Target, a 4-vinyl reductase (4VR) domain-containing protein from a Nitrososphaerota archaeon: MQQPDSVQLPKIEDFYDLSYESGEIHLRGVKGRAFMLPTKAWATLRASLSHLFKENAIQFMSHAGYAVGISFVEQTQKLEGKPKKLLRILLSIAKTSGWGHFSIEGDTDNGTQLTVIAKNCSFCHNETSTESPVCYFLVGFVNGLVDSLYGKPHTAAETRCGGMGGETCEIKIRELRPATGGETRGSNDRIVTRKSGAEESRS

Starting binder, a nanobody: QVQLQESGGGLVQPGGSLRLSCAASGSISGIFRVGWYRQAPGKQREPVAISRNFLPPAYAEPVKGRFTISRDNAQNKVYLQMNSLKPEDTAVYYCWLHEFGDEDASWGQGTQVTVSS

Predicted structure:
């Protein structure tokens, strides 16, 4: 009734060079130093920013993630290949950094519509029953990766989140496209909304 | 509900310059990304320039070194300085802005730029 002998699984030291004397950690395959942050420390940081900045914390965390995603591509862009291969490599590095397990669905060849699915996401690990998705840093990060790799702007949103009690985090990413003829749904709606109650000189 | 209106387009000779302006009806100081797209006759719209907080501006390859994006958060305006204009720059130029979390960007109506002898 003994458990089977363990399969020799990858060890954390297979992905890091650690110097105990200097206190330096280097993630193999990425330029520069790394450090570890417990998921509880991240949850505390997120909660602190949310208390201080309220709904603006979403934009700040998404922006920070986007900038980090751009930087991450630049730090590893010596790897050659098509965008879909590089996206998989970069998400695999995030996995070995403890961010979670990632998979990609959709048009990975052209990058017009993608879904990034994260299991065991560290960014919502310590969250319970949130009213809305909370992985804004990760959303920004993935948006930055995709924009850089495919050379065009995208919109990204978390449509399922483990912090809300789901099994996965799902981030939908879509190429940003203007409406035909310079008119957009949003621009048209805002014009109509501005003119509700009284039509101005244009009509 | 931010509305955008472009101006500053027109007819210019090759080698000339134009400065496009985009006026926003509301604050842009908190907006992460603002930029310009263009659509030439018979072609799809394509990105031209993007202004992003904390990051250097990004430009499409055909316009690098010739075009400069900037913004004035106090006046809620975005600019595109276009130098050394070429006939292939002939297009309708659209201003846009996008906040993280929004499903779609806000777009202007466009301004025509024509580069012709």
């Amino acid at each position: 009734m003994q458990q089977p002998d363990s399969v020799q699984l990858p060890k954390i030291e297979d992905f890091y060079d650690l110097s105990y004397e200097s206190g330096e950690i280097h993630l193999r395959g990425v330029k520069g130093r790394a450090f570890m942050l417990p998921t509880k420390a991240w949850a505390t940081l997120r909660a602190s920013l949310s208390h201080l900045f309220k709904e603006n914390a979403i934009q700040f965390m998404s922006h920070a993630g986007y900038a980090v995603g751009i930087s991450f591509v630049e730090q590893t862009q010596k790897l050659e290949g098509k965008p879909k291969k590089l996206l998989r490599i970069l998400l695999s590095i995030a996995k070995t950094s403890g961010w979670g397990h990632f998979s990609i669905e959709g048009d990975t060849d052209n990058g017009t519509q993608l879904t990034v699915i994260a299991k065991n996401c560290s960014f919502c690990h310590n969250e319970t029953s949130t009213e809305s998705p909370v992985c804004y840093f990760l959303v920004g990060f993935v948006n930055g990766l995709v924009d850089s790799l495919y050379g065009k702007p995208h919109t990204a949103a978390e449509t399922r989140c483990g912090g809300m009690g789901g099994e996965t985090c799902e981030i939908k990413i879509r190429e940003l496209r203007p409406a035909t003829g310079g008119e957009t749904r949003g621009s048209n709606d805002r014009i109509v909304t501005r003119k509700s109650g009284a039509e101005e000189s244009r009509s | 509900q931010v509305q955008l209106q472009e101006s500053g387009g027109g007819l210019v000779q090759p080698g000339g310059s134009l400065r496009l302006s985009c006026a926003a009806s509301g604050s842009i100081s908190g907006i992460f990304r603002v930029g310009w797209y263009r659509q030439a006759p018979g072609k799809q719209r394509e990105p031209v320039a993007i202004s992003r907080n904390f990051l250097p501006p990004a430009y499409a390859e055909p316009v690098k070194g010739r075009f400069t994006i900037s913004r004035d958060n106090a006046q809620n305006k975005v600019y595109l300085q276009m130098n050394s204009l070429k006939p292939e720059d002939t297009a309708v130029y659209y201003c846009w802005l996008h906040e993280f979390g929004d499903e779609d960007a806000s777009w202007g109506q466009g301004t025509q730029v024509t580069v012709s002898s």

The target site spans helices (Ile58 to Ile70, Asn143, Asp147), strands (His154, Thr155, Arg174, Glu175) and loops (Lys152, Pro153, Leu176 to Ala179). Numbering runs sequentially along each chain, without an antibody scheme. All structures and binding outcomes here come from a prediction model, not from measurement. Each step changes the parent, the best binder so far.

## Step 1: positions 54 and 100

Problem: What follows from changing phenylalanine 54 to serine (CDR2) and phenylalanine 100 to tyrosine (CDR3)?

Solution: The pair is predicted to be neutral, and the parent stays. Small Ser54 only grazes target His63, where phenylalanine rested. Tyr100 keeps target Ser62 but leaves His63, Tyr66 and Asn143. These losses apparently cost little here.

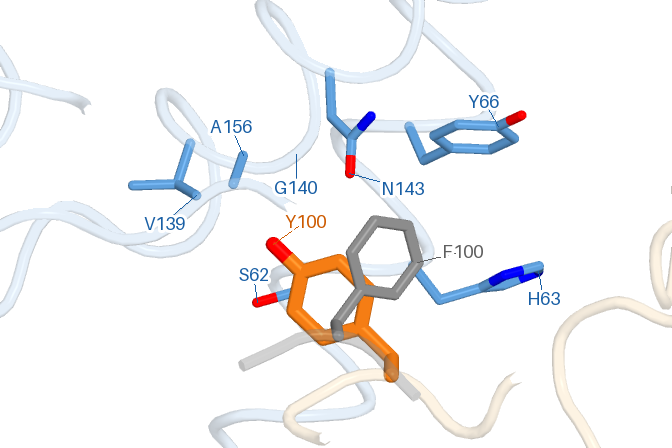
Phenylalanine 100 to tyrosine near target Ser62, His63 and Tyr66, with the old side chain gray, the new orange and target residues blue. Only one of the repeated predictions is pictured each time, with dashes for its possible hydrogen bonds; the discussion ignores those that don't recur across predictions.

## Step 2: positions 33 and 50

Problem: How does the binder fare with arginine 33 to leucine (CDR1) and isoleucine 50 to leucine (CDR2)?

Solution: It is predicted to bind far worse, so both are dropped. The model cannot place it reliably. Parental Ile50 touches target Pro153, while Arg33 forms a salt bridge with target Asp147 and a hydrogen bond to the His154 backbone. Leucine can make neither bond, a plausible cause.

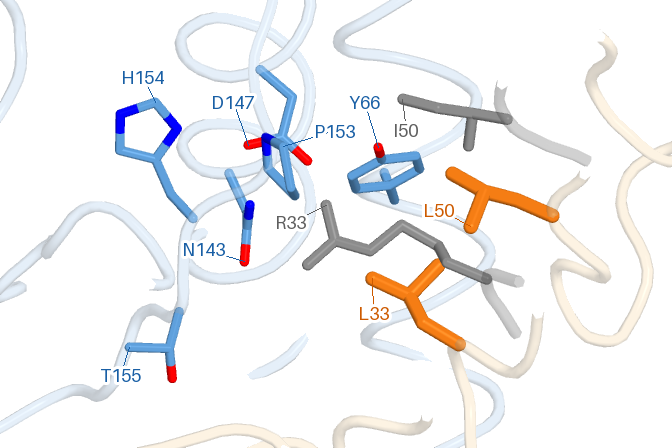
Arginine 33 to leucine and isoleucine 50 to leucine near target Asp147, Pro153 and His154.

## Step 3: positions 100 and 103

Problem: What do phenylalanine 100 to tyrosine and glutamate 103 to asparagine do in CDR3?

Solution: They are predicted to be tolerated, without displacing the parent. Tyr100 moves toward target Ile58 and Gln59 and hydrogen-bonds to Ser62. Asn103 gains a backbone hydrogen bond to target Arg174, which glutamate only brushed. Losing target His63, Tyr66 and Asn143 may offset these gains.

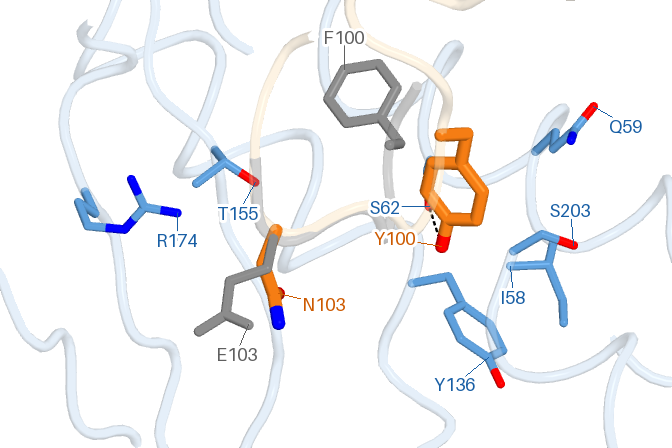
Phenylalanine 100 to tyrosine and glutamate 103 to asparagine near target Ser62 and Arg174.

## Step 4: positions 33 and 106

Problem: What happens with arginine 33 to valine and serine 106 to tryptophan (CDR3)?

Solution: The pair is predicted to be severely damaging and is discarded. No dependable complex emerges. Parental Ser106 has no lasting target contact, and valine cannot pair with target Asp147. Suspicion again falls on losing Arg33, though the bulky tryptophan could contribute.

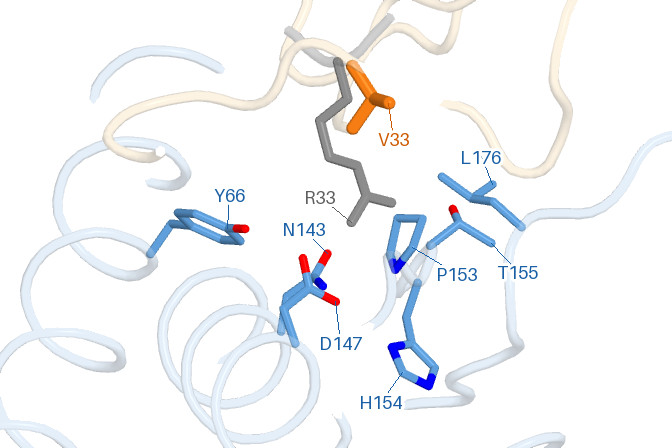
Arginine 33 to valine near target Asp147 and His154.

## Step 5: positions 32 and 106

Problem: What is the effect of phenylalanine 32 to leucine (CDR1) with serine 106 to aspartate?

Solution: Affinity is expected to stay similar, and the parent remains. Leu32 lies against target His63 and Tyr66 as phenylalanine does, suggesting the ring is dispensable. Asp106 gains a salt bridge with target Arg185, with no net benefit evident.

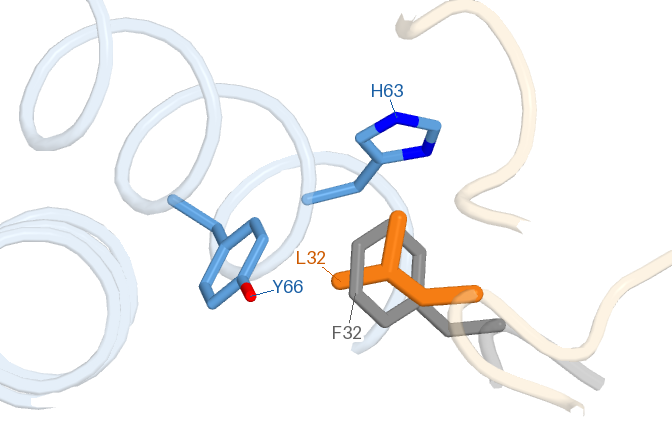
Phenylalanine 32 to leucine beside target His63 and Tyr66.

## Step 6: positions 54 and 106

Problem: How do phenylalanine 54 to leucine and serine 106 to threonine compare with the parent?

Solution: They are predicted to be neutral and are not kept. Leu54 retains only a glancing contact with target His63, and Thr106, like serine, has no stable partner. Phe54 again seems to contribute little.

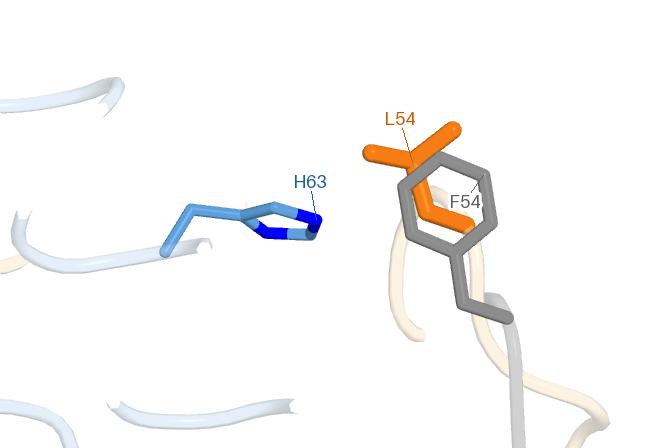
Phenylalanine 54 to leucine near target His63.

## Step 7: positions 32 and 55

Problem: What comes of phenylalanine 32 to leucine with leucine 55 to isoleucine (CDR2)?

Solution: This variant is more likely to bind, by the model, and becomes the parent. Leu32 keeps target His63 and Tyr66, and Ile55 keeps target Tyr66 and Ala67. The binder shifts, its Tyr37 leaving target Leu176 and Pro178, and its Phe100 leaving target His63. These contacts do not explain the gain.

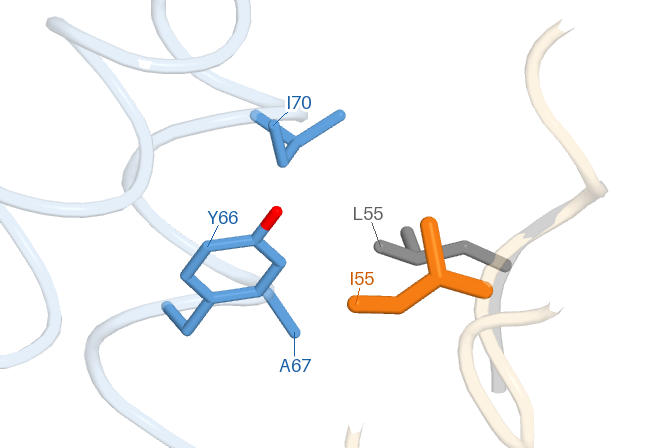
Leucine 55 to isoleucine beside target Tyr66, Ala67 and Ile70.

## Step 8: position 53

Problem: What does asparagine 53 to isoleucine do in CDR2?

Solution: It is expected to reduce affinity and is set aside. Either residue only skims target His63. Binder Phe100 gains target Asn143, but binder Ile55 loses target Tyr66. Branched isoleucine may suit the loop's shape less well than asparagine.

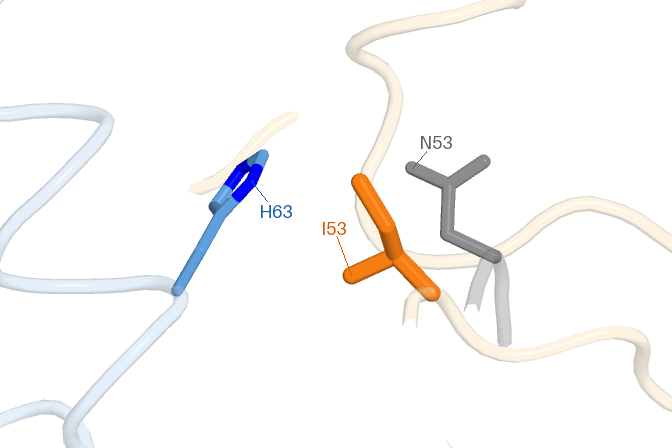
Asparagine 53 to isoleucine near target His63.

## Step 9: position 100

Problem: How does phenylalanine 100 to tyrosine fare alone?

Solution: It is predicted to be deleterious, so Phe100 stays. Tyrosine adds target Ile58 and Gln59 to the existing Ser62 contact, and hydrogen-bonds to Ser62. The extra contacts leave the decline unexplained. Its tolerance in steps 1 and 3 may reflect the different parent or accompanying changes.

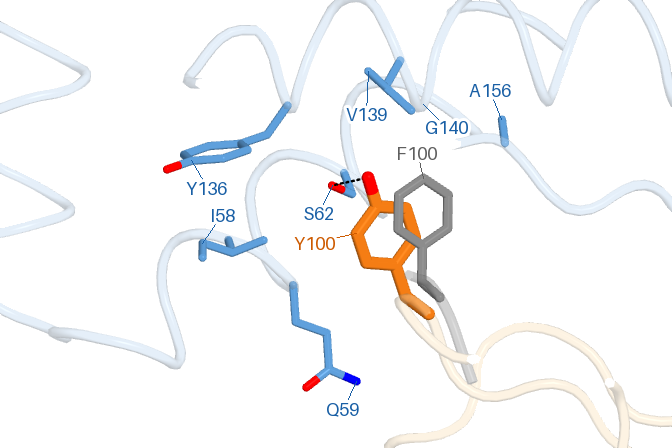
Phenylalanine 100 to tyrosine near target Ile58, Gln59 and Ser62.

## Step 10: positions 55 and 56

Problem: What results from isoleucine 55 to leucine and proline 56 to serine in CDR2?

Solution: The pair is predicted to be tolerated, and the parent stands. Leu55 keeps target Ala67 and trades Tyr66 for Ile70, so either large aliphatic residue seems to suit this hydrophobic patch. Position 56 has no persistent contact before or after.

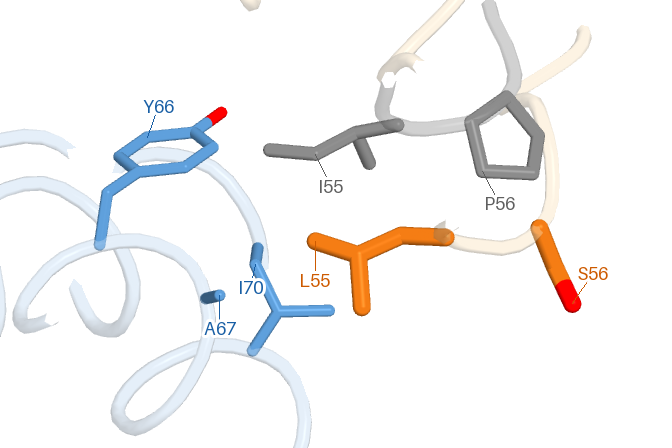
Isoleucine 55 to leucine and proline 56 to serine near target Tyr66, Ala67 and Ile70.

## Step 11: positions 52 and 100

Problem: What follows from arginine 52 to glutamine (CDR2) and phenylalanine 100 to leucine?

Solution: The variant is much less likely to bind, by the model, and is dropped. Its placement is uncertain. Parental Arg52 lightly touches target Tyr66 and Ile70, and Phe100 meets target Ser62. Losing the charge, the ring or both could be responsible.

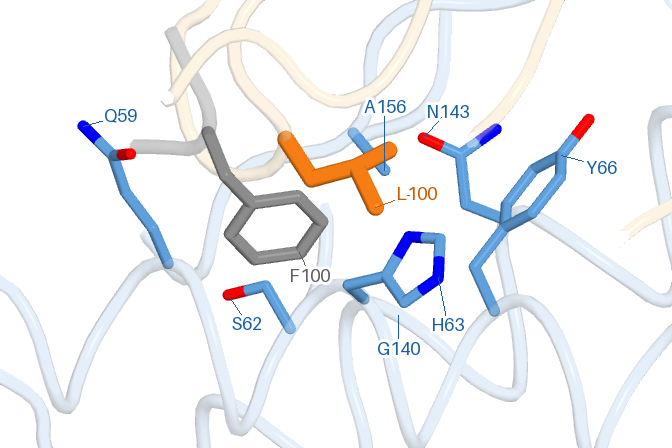
Phenylalanine 100 to leucine near target Ser62, His63 and Tyr66.

## Step 12: positions 32 and 54

Problem: How does the binder respond to leucine 32 to threonine and phenylalanine 54 to glutamate?

Solution: It is predicted to bind better, and both changes carry forward. Each replaces a nonpolar neighbor of target His63 with a hydrogen-bonding one, and Thr32 still lies against target His63 and Tyr66. Polar partners plausibly suit the histidine, though neither change is isolated. Elsewhere, binder Ala105 gains target Leu176, while binder Asp104 loses its salt bridge with target Arg174.

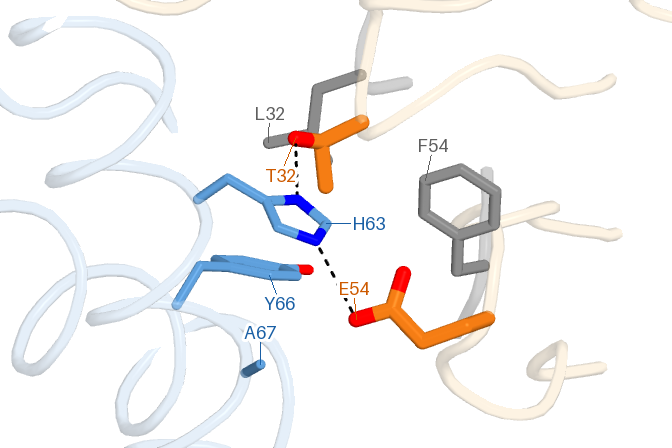
Leucine 32 to threonine and phenylalanine 54 to glutamate near target His63 and Tyr66.

## Step 13: position 96

Problem: What is the effect of tryptophan 96 to lysine in CDR3?

Solution: It is predicted to be strongly deleterious, so Trp96 stays. The model finds no convincing arrangement. Tryptophan covers target Pro153 and Leu176, a nonpolar surface that thin, charged lysine probably suits poorly.

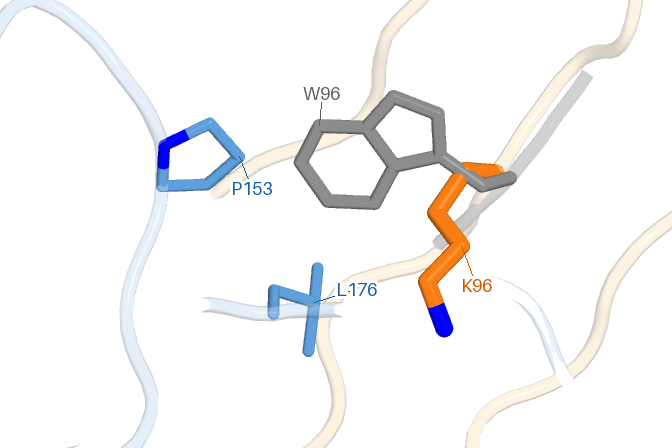
Tryptophan 96 to lysine near target Pro153 and Leu176, with the variant laid onto the parent's pose.

## Step 14: position 55

Problem: What does isoleucine 55 to valine do?

Solution: It is expected to reduce affinity sharply and is not kept. Valine retains target Ala67 and Ile70 but loses Tyr66. Leucine also loses Tyr66 in step 10 without penalty, so valine's smaller size is the likelier cause.

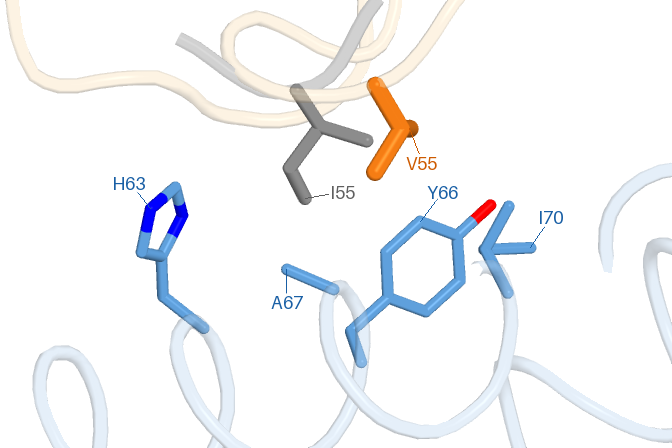
Isoleucine 55 to valine beside target Tyr66, Ala67 and Ile70.

## Step 15: position 50

Problem: What happens with isoleucine 50 to phenylalanine?

Solution: The change is predicted to be advantageous and is kept. Isoleucine touches target Pro153, while the broader ring also reaches Asp147 and Lys152, probably filling the space better. As the binder shifts, its Ile31 gains target Gln59, Phe60 and His63, and its Thr32 leaves target His63 and Tyr66.

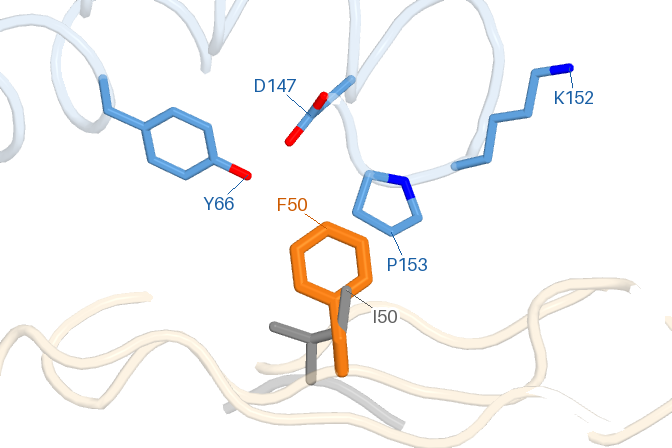
Isoleucine 50 to phenylalanine beside target Asp147, Lys152 and Pro153.

## What the target wants

The best design overall comes from step 15: QVQLQESGGGLVQPGGSLRLSCAASGSISGITRVGWYRQAPGKQREPVAFSRNEIPPAYAEPVKGRFTISRDNAQNKVYLQMNSLKPEDTAVYYCWLHEFGDEDASWGQGTQVTVSS

It carries Thr32, Phe50, Glu54 and Ile55, has a confidently modelled interface, and is predicted to bind far better than the start.

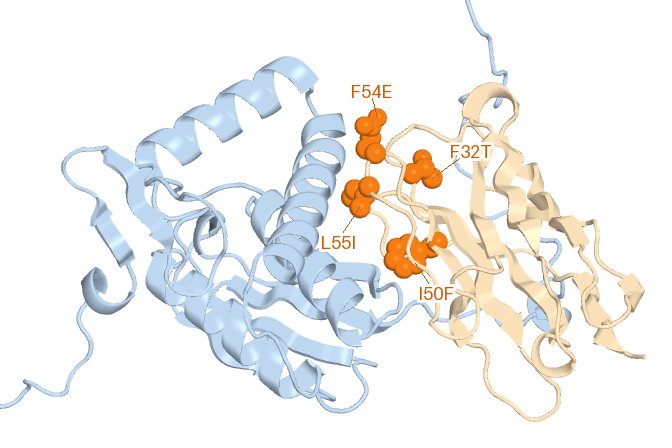
The final complex, with the target pale blue, the binder pale orange and side chains differing from the start as orange spheres.

The predictions favor large hydrophobic binder residues: Phe50 and Trp96 around target Pro153, isoleucine or leucine at 55 by target Ala67 and Ile70, and Phe100 along the target helix from Gln59 to Tyr66. They also favor keeping Arg33 opposite target Asp147, although it is never changed alone. Binder Ile31 adds helix contacts, and framework Trp107 covers target Leu176 to Pro178. Polar residues at binder positions 32 and 54 are favored together, though their hydrogen bonds do not persist in the final complex.

In the binder, the predictions argue against lysine at 96, valine at 55, isoleucine at 53, tyrosine alone at 100, and glutamine at 52 combined with leucine at 100.